# A helical minibinder against a uracil-DNA glycosylase-like protein

The target was a uracil-DNA glycosylase-like domain-containing protein from Gammaproteobacteria, and the sequence used may represent a single domain of it.

Target sequence: MSEVGFGCNRYRIAFYVENAPSYSQFANPKSLIALPTGAINEIGMQCGNGWRKQFNVFAKFIYALQPNVFDGREKETSWQLFRDKHLLQQDSHTALLFSPPNLSKKNVFHIIAGRSYAKKLLIKSLKNVQLVWLNNEFAFDIENKLIVCPFLDYRQLSNMKIAFLAQMCQQMLHSHSIDLKDFHLPDL

The starting design was a minibinder of 67 residues with two helices.

Starting binder sequence: MLSKKTKEILIFVLQLLIIFLRYEIRELREEGKDGNPSARKEIERLEKEIRRLIRIIKEILKELKRQ

Folding the sequences together gives this model.
């Protein structure tokens, strides 16, 4: 019904995680709320462990995307500056949602962080989605621009797996037609 | 005989698998250094698998062009 989380109302990239941080006005959000500048640092300091890592991984992922997938990263020279000045804020085109994906939004990459959370969502909210699993960690549904990846933690979603996730998005945009003479594997 | 749509999805899956295997090889090279026989053997196995997957993609593409 209503979306709950942090970010821009006109998001193009959404990560989905199960739980909101347990801190101040950021606990139990009732809608999608753009974060004010400084809130990411505050949440990371006050909620401890996983939240700083989640924001860092998200920003690193944005900076691994090619401009044709996501053009908002051009605002800053580094993922750290983007994290601090733009991520999940007004006009960022990013969202971190604690509610299920609204798959009617076809112009969004919907990225569920964690295999366990994805399985829960398939049972409760996404019953008609047929994910194609590449391995134990990554899955996709081309029509819905839906991806499952490891949880937003450097041990599970390493820098190299962040790069792979960005490549998945790139490949999903170019999946509509294949010609023998145009077949290419991306340079890595 | 697989449908055109099914063949296209299969090629997409195979492409993603190849990309993932390439990242896995890169990781092994950075961790293993040239002197680790276990890592070198695994890299060789993955490279062989990539070549097999590429051959499968090319065959499916030829079938798509004929149809």
């Amino acid at each position: 019904m209503s979306e709950v989380g942090f970010g821009c109302n006109r998001y193009r990239i959404a990560f989905y995680v199960e739980n909101a941080p347990s801190y101040s006005q950021f606990a139990n959000p009732k809608s999608l709320i753009a974060l004010p500048t400084g809130a990411i640092n505050e949440i990371g300091m006050q909620c401890g462990n996983g939240w700083r890592k989640q924001f860092n991984v998200f920003a690193k992922f944005i900076y691994a995307l090619q401009p044709n997938v996501f053009d908002g990263r051009e605002k800053e020279t580094s993922w750290q500056l983007f994290r601090d000045k733009h991520l999940l804020q007004q006009d960022s085109h990013t969202a971190l949602l604690f509610s299920p994906p609204n798959l009617s939004k076809k112009n969004v990459f919907h990225i569920i962080a964690g295999r366990s959370y994805a399985k829960k969502l398939l049972i409760k909210s996404l019953k008609n989605v047929q994910l194609v699993w590449l391995n134990n960690e990554f899955a996709f549904d081309i029509e819905n621009k839906l991806i499952v990846c490891p949880f937003l933690d450097y041990r599970q979603l390493s820098n190299m797996k962040i790069a792979f996730l960005a490549q998945m998005c790139q490949q999903m945009l170019h999946s509509h037609s294949i010609d023998l003479k145009d077949f290419h594997l991306p340079d890595l | 005989m697989l449908s055109k749509k099914t063949k296209e999805i299969l090629i997409f899956v195979l492409q993603l698998l190849i990309i993932f295997l390439r990242y896995e090889i890169r990781e092994l090279r950075e961790e293993g250094k040239d002197g680790n026989p276990s890592a070198r053997k695994e890299i060789e196995r993955l490279e062989k698998e990539i070549r097999r997957l590429i051959r499968i993609i090319k065959e499916i593409l030829k079938e798509l062009k004929r149809q």

The site on the target comprised a helix running from around Met160 to Ser175, a neighbouring stretch bearing Leu134, Phe138 and Phe140, and a C-terminal tail including Phe183, Leu185 and Leu188. The binder's helix 1 lay across this largely hydrophobic surface, while helix 2 reached the tail.

All structures and effects described here came from a prediction model and may not reflect real binding. Each trial made one or more replacements in the best design so far, called the reference, and was judged against it.

## The rim and centre of the site

Trial 1 made R26L+E27D+L61I. The binder's Arg26 had packed against the target's Leu188 and hydrogen-bonded to its backbone, Glu27 had grazed Met160, and Leu61 had rested on Leu180 and Phe183. The predicted outcome for binding was no change. In a shifted pose, Leu26 and Asp27 both met the target's Met160, and Asp27 hydrogen-bonded to Ser158. Ile61 lost steady contact, and the binder's Ile11, Ile18 and Ile19 gave up packing on the tail. Gains and losses may have cancelled.

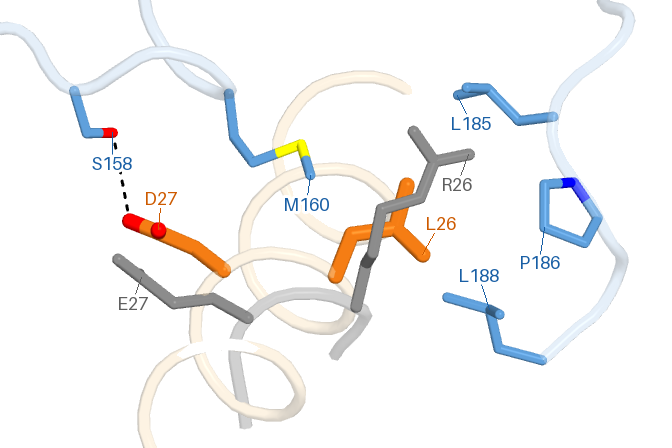
R26L+E27D near the target's Ser158, Met160 and Leu188, with old side chains in gray, new ones in orange and target residues in blue. Dashes in these pictures mark polar contacts in a single prediction; the discussion ignores those that don't recur across predictions.

Trial 2 made Q15R, where the binder's glutamine had packed on the target's Phe183. The modelled complex was likely no different in strength from that of the reference. Arginine kept the packing and added hydrogen bonds to Gln171 and the backbone of His184. Such bonds may earn little when they merely replace bonds to water.

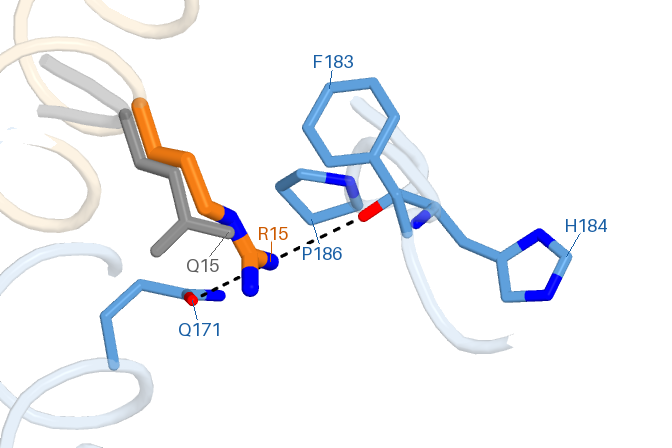
Q15R with the target's Gln171, Phe183 and His184.

Trial 3 combined L16F+L17V+R22P. The binder's Leu16 had sat among the target's Leu134, Phe140, Met168 and Gln171, and Leu17 had touched Leu134. Arg22 had packed on Leu185 and Leu188 and hydrogen-bonded to the backbone of Pro186. According to the model, the combination likely diminished binding severely. No reliable pose emerged. Proline lacks the amide hydrogen that a helix needs, and phenylalanine may have crowded position 16, but neither could be singled out.

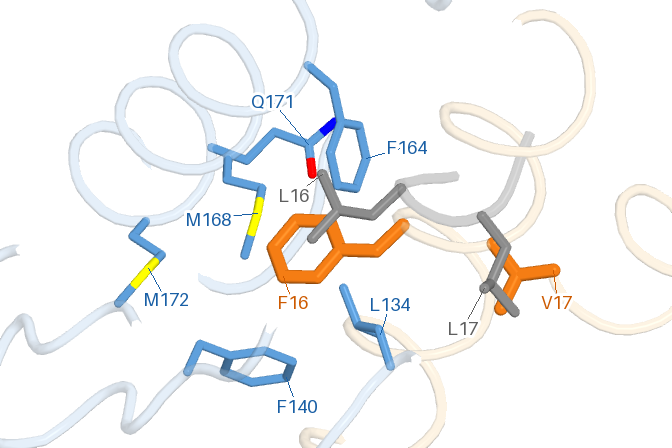
L16F+L17V with the target's Leu134, Phe140 and Met168.

Trial 4 made E27D alone, at the binder glutamate that had only brushed the target's Met160. The prediction marked it as probably a better binder, and it became the reference. Aspartate packed on Met160, suggesting that the shorter side chain fitted this edge more closely with the same charge. The accompanying replacements in trial 1 may have masked this benefit.

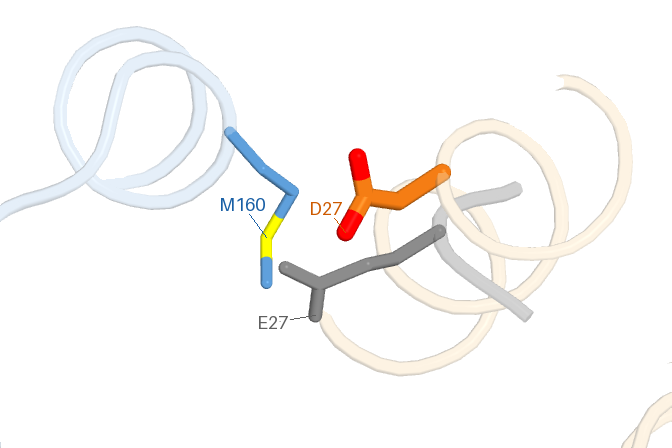
E27D beside the target's Met160.

Trial 5 made E44K in helix 2, where the glutamate had no steady contact with the target. In predicted binding, the variant was unchanged. Lysine also stayed clear of the target, although the binder's Leu2 picked up a contact with Val132. The charge reversal was probably too remote to matter.

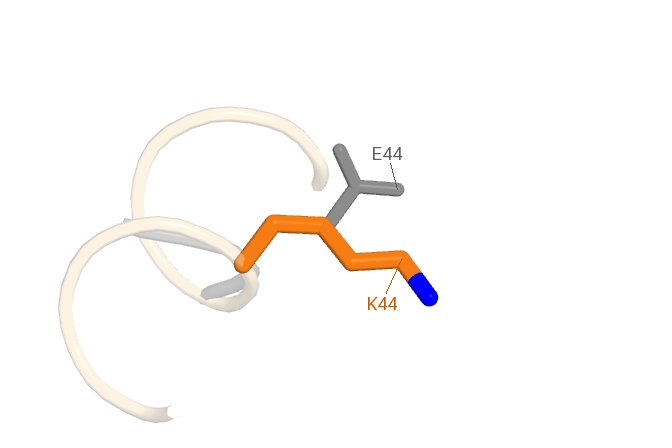
E44K, with the old binder laid onto the new pose and no target residue near enough to draw.

## The hydrophobic face of helix 1

Trial 6 introduced F12Y+V13R+R26E. The binder's Phe12 had nestled against the target's Phe140, Ile142, Gln171, Met172 and Ser175. Val13 had packed on Leu134 and Phe140, while Arg26 had only skimmed Ala163 and Leu188 in this reference. The expected outcome was a decline in binding. The binder adopted a different pose, with Tyr12 on the target's Gln66 and Gln170, Arg13 barely reaching Gln167 and Gln171, and Glu26 hydrogen-bonded to Trp79. Adding a hydroxyl and a charge to a nonpolar patch plausibly displaced the helix, though the individual effects were unresolved.

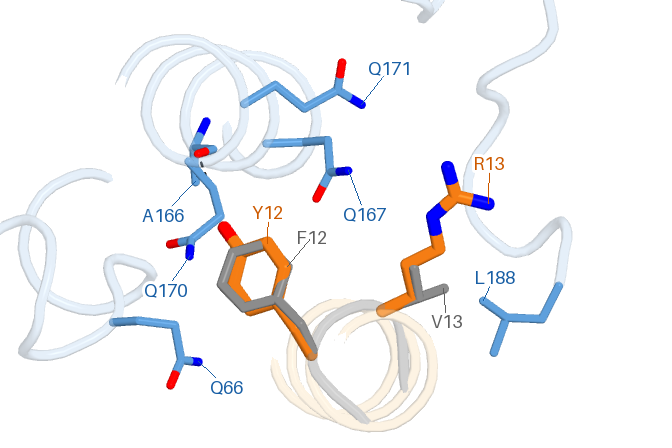
F12Y+V13R near the target's Gln66, Gln167, Gln170 and Gln171, with the old binder laid onto the new pose.

Trial 7 returned to Q15R, now with Asp27 in the binder and Gln15 still against the target's Phe183. The complex was predicted to be about as tight as with the reference. Arginine retained Phe183 and hydrogen-bonded to Gln171. Both side chains could apparently supply the packing through their methylene groups.

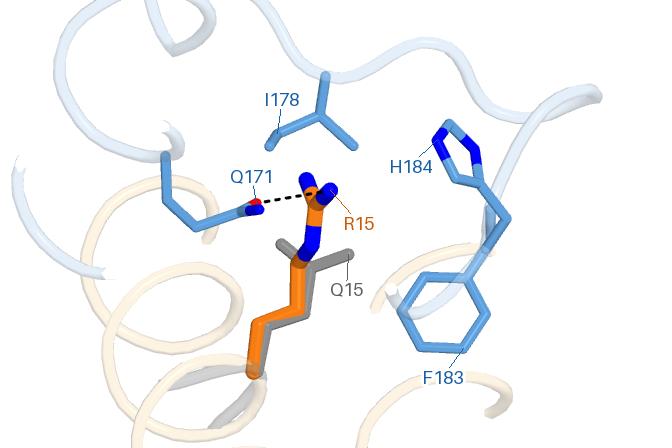
Q15R with the target's Gln171, Ile178 and Phe183.

Trial 8 made L16M, replacing the binder leucine surrounded by the target's Leu134, Phe140, Met168 and Gln171. The model indicated that this likely weakened binding. Methionine reached Phe164 and kept the other neighbours except Phe140. Hydrophobicity alone was evidently insufficient: leucine's branched end probably filled the space better, and a flexible methionine costs more entropy to hold still.

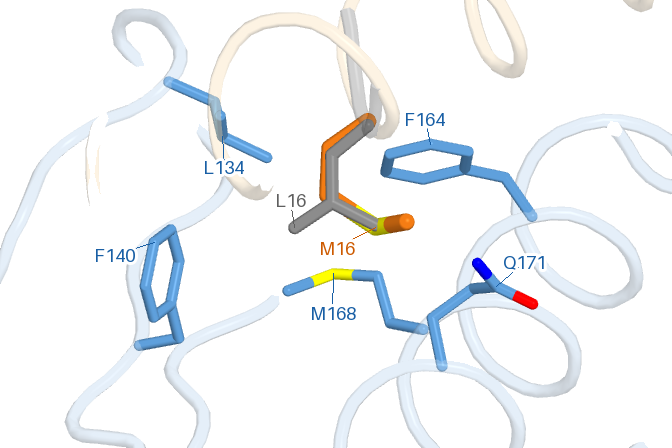
L16M among the target's Leu134, Phe140, Phe164 and Met168.

Trial 9 combined E8D+V13P+F20D. The binder's Glu8 had lightly touched the target's Ile178, Val13 had lain on Leu134 and Phe140, and Phe20 had covered Met160 and Phe164. The computed verdict was a much worse binder. The model could not place it with confidence. Proline may have disrupted helix 1, and aspartate would have put a charge against nonpolar target residues at position 20. Either could have contributed.

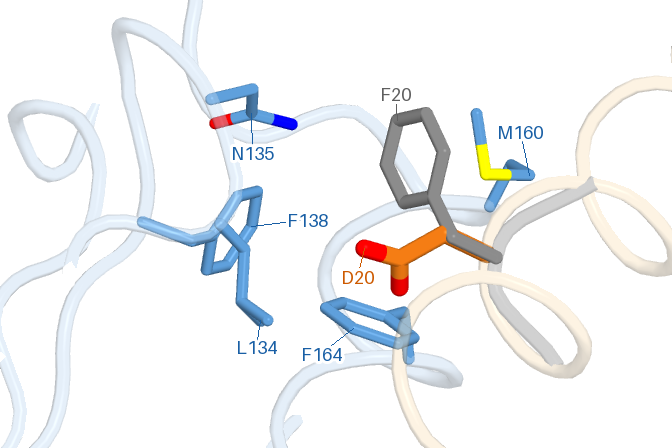
F20D near the target's Phe138, Met160 and Phe164, with the variant laid onto the earlier design's pose.

Trial 10 made L16V+I18L+K65E. The binder's Leu16 had occupied its pocket by the target's Leu134, Phe140, Met168 and Gln171, Ile18 had packed on Leu185, and Lys65 had grazed Leu180. Predicted binding was impaired. Val16 touched Phe164 and Gln167 instead, Leu18 and Glu65 had no steady partners, and the binder's Ile19 gained Phe183. Valine was probably too short for the pocket, consistent with the shape sensitivity in trial 8, although the other replacements may have shared the cost.

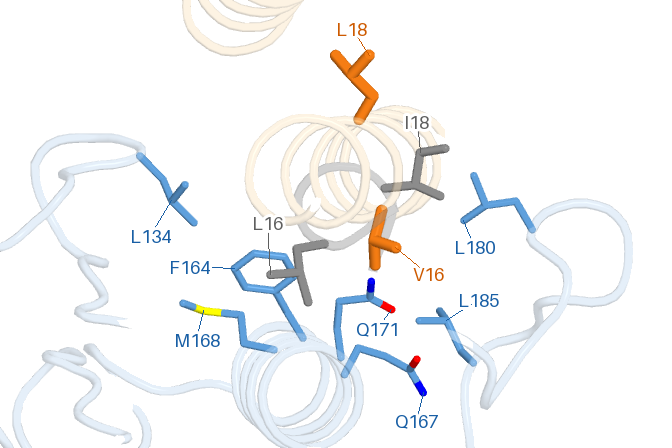
L16V+I18L with the target's Leu134, Phe164, Gln167 and Leu185.

## Helix 2 and the flanks of the core

Trial 11 made L61E, at the helix 2 leucine that had packed on the target's Leu180 and Phe183. The computed outcome was no change in binding. Glutamate made no lasting contact, while the binder's Phe12 gained Ile178 and its Ile19 gained Phe183. Leu61 thus seemed dispensable, perhaps because the tail could settle against helix 1.

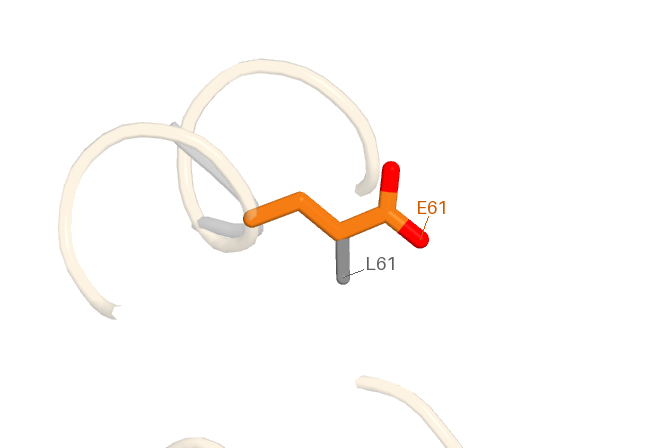
L61E, with the old binder laid onto the new pose and no target residue within drawing range.

Trial 12 introduced L17V+Y23R+R26L. The binder's Tyr23 had packed on the target's Met160, Ala163, Phe164 and Leu188. Leu17 had made only glancing contact with Leu134, as had Arg26 with Ala163 and Leu188. The modelled complex was likely far looser than with the reference. The pose shifted, Arg23 and Leu26 had no steady contacts, and Val17 met Phe164. The binder's Glu8 gained packing on Ser177 and Ile178 and a hydrogen bond to the latter's backbone. Losing the nonpolar cover at position 23 was a plausible cause, but it was not tested alone.

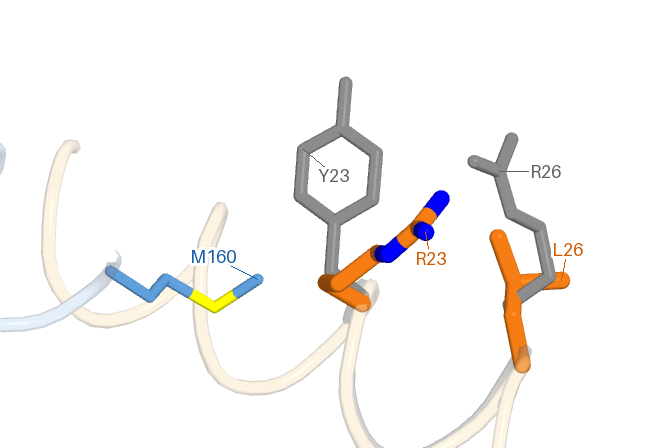
Y23R+R26L near the target's Met160, with the old binder laid onto the new pose.

Trial 13 made V13A, where the binder's valine had contacted the target's Leu134 and Phe140. By the model's account, the replacement likely enhanced binding, and it joined E27D in the reference. Alanine kept only Phe140, while the binder's Lys5 formed a salt bridge with the target's Glu143. The smaller side chain may have let the helix seat better, and alanine also favours helices more than β-branched valine does.

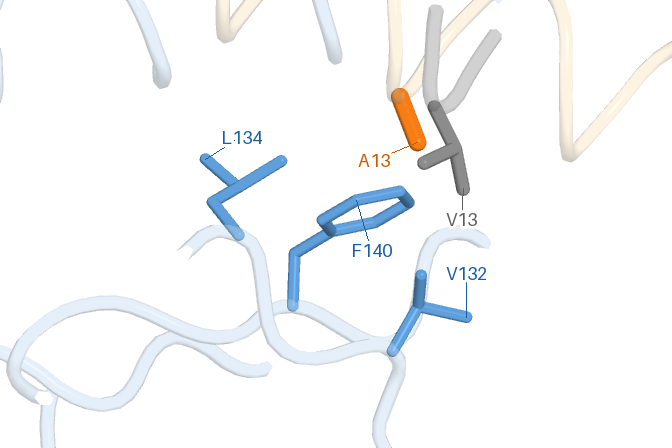
V13A with the target's Val132, Leu134 and Phe140.

## Around Phe164 and the tail

Trial 14 combined E8K+F20Y+R66A. The binder's Glu8 had packed on the target's Leu180, Phe20 had lain against Phe138, Met160, Lys161 and Phe164, and Arg66 had lacked a steady partner. The prediction classed this as probably a neutral change. Lys8 packed on Ile178 and hydrogen-bonded to its backbone, Tyr20 kept the ring's contacts except Lys161, and Ala66 remained free. With the aromatic packing largely preserved, exchanging one tail contact for another apparently mattered little.

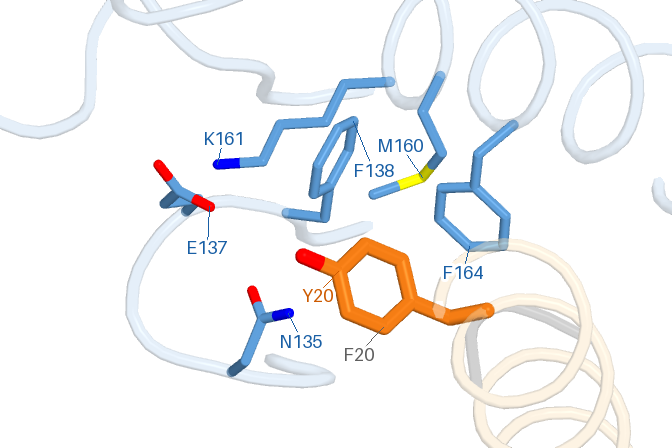
F20Y with the target's Phe138, Met160, Lys161 and Phe164.

Trial 15 tested Q15R in the Ala13 background, where the binder's glutamine still touched the target's Phe183. Predicted binding was unchanged. Arginine again packed on Phe183 and hydrogen-bonded to Gln171. Across these backgrounds, an added hydrogen bond had proved a poor guide to improvement.

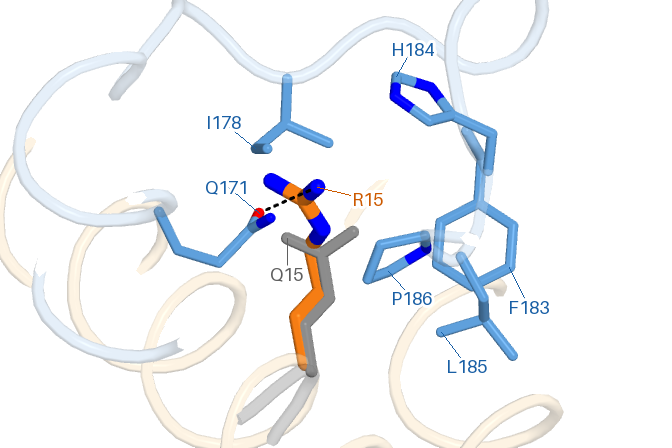
Q15R near the target's Gln171, Phe183 and His184.

Trial 16 isolated F20Y, at the binder ring lying against the target's Phe138, Met160, Lys161 and Phe164. The expected outcome was no change in binding. Tyrosine retained all of these neighbours, suggesting that the ring did the packing and its hydroxyl was simply tolerated.

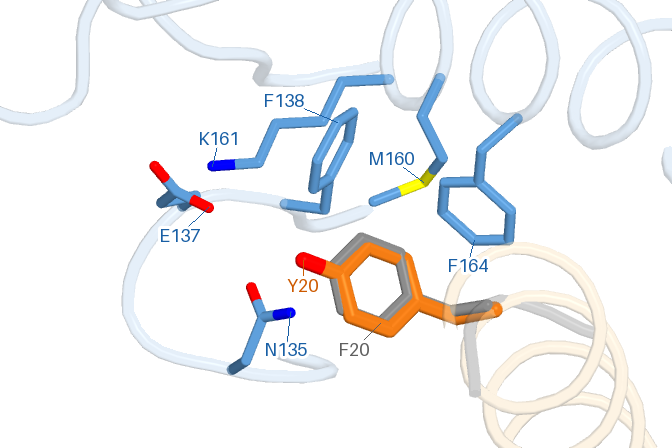
F20Y beside the target's Phe138, Met160, Lys161 and Phe164.

Trial 17 made F20Y+Y23L+L46R. The binder's Phe20 had the same neighbours as before, Tyr23 had packed on the target's Met160, Ala163, Phe164 and Gln167, and Leu46 had no steady target contact. The complex was predicted to be tighter than with the reference, and all three replacements were kept. Tyr20 packed on Phe138, Met160 and Phe164, while Leu23 exchanged Gln167 for Leu188. The binder's Leu16 gained Phe164, and its Leu17 gained Leu134.

Since F20Y had been neutral alone, a better nonpolar fit by Leu23 was an attractive explanation. However, Arg46, though it made no steady target contact, might have helped through the binder's fold or charge, and these effects were not separated.

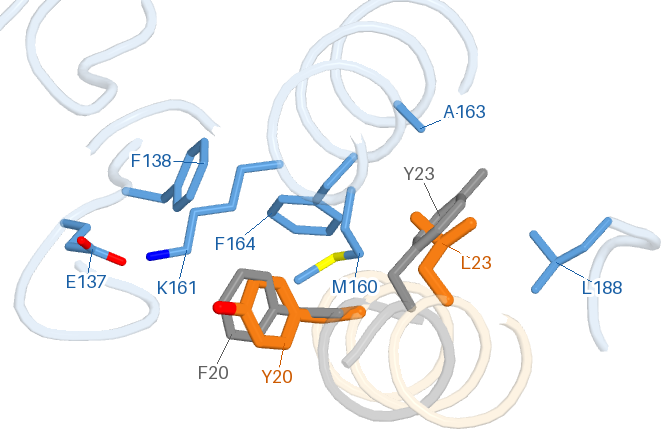
F20Y+Y23L with the target's Phe138, Met160, Ala163, Phe164 and Leu188.

## What the target wants from a binder

The best design overall came from trial 17 and carried V13A+F20Y+Y23L+E27D+L46R. It was predicted to bind far better than the starting design, with a confidently modelled interface.

Final binder sequence: MLSKKTKEILIFALQLLIIYLRLEIRDLREEGKDGNPSARKEIERREKEIRRLIRIIKEILKELKRQ

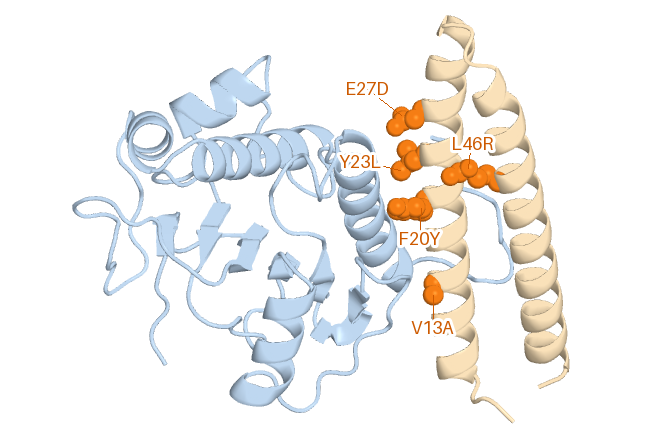
The whole final complex, with the target in pale blue, the binder in pale orange and side chains that differ from the start as orange spheres.

The predictions favoured an unbroken helix 1 with a well-fitted hydrophobic face. The binder's Phe12 lay against the target's Phe140, Ile142 and Met172, and Ile19 against Phe164, Gln167 and Pro186, though neither was varied alone. Position 16 preferred leucine to methionine in the pocket by Leu134 and Met168, and position 13 preferred alanine to valine beside Phe140. Position 20 accepted either phenylalanine or tyrosine against Phe138 and Phe164, and the best design had leucine at position 23, by Ala163 and Leu188.

At the edges, the model favoured aspartate over glutamate at binder position 27, next to the target's Met160. The binder's Lys5 paired with Glu143, while Ile18, Arg22 and Ile57 held the tail. Positions 15, 44 and 61 tolerated the replacements tried without predicted gain.

The predictions argued against reshaping Leu16, placing proline in helix 1, or putting charges at binder positions 13, 20 and 23, with the caution that the prolines and those charges were only ever tested alongside other replacements.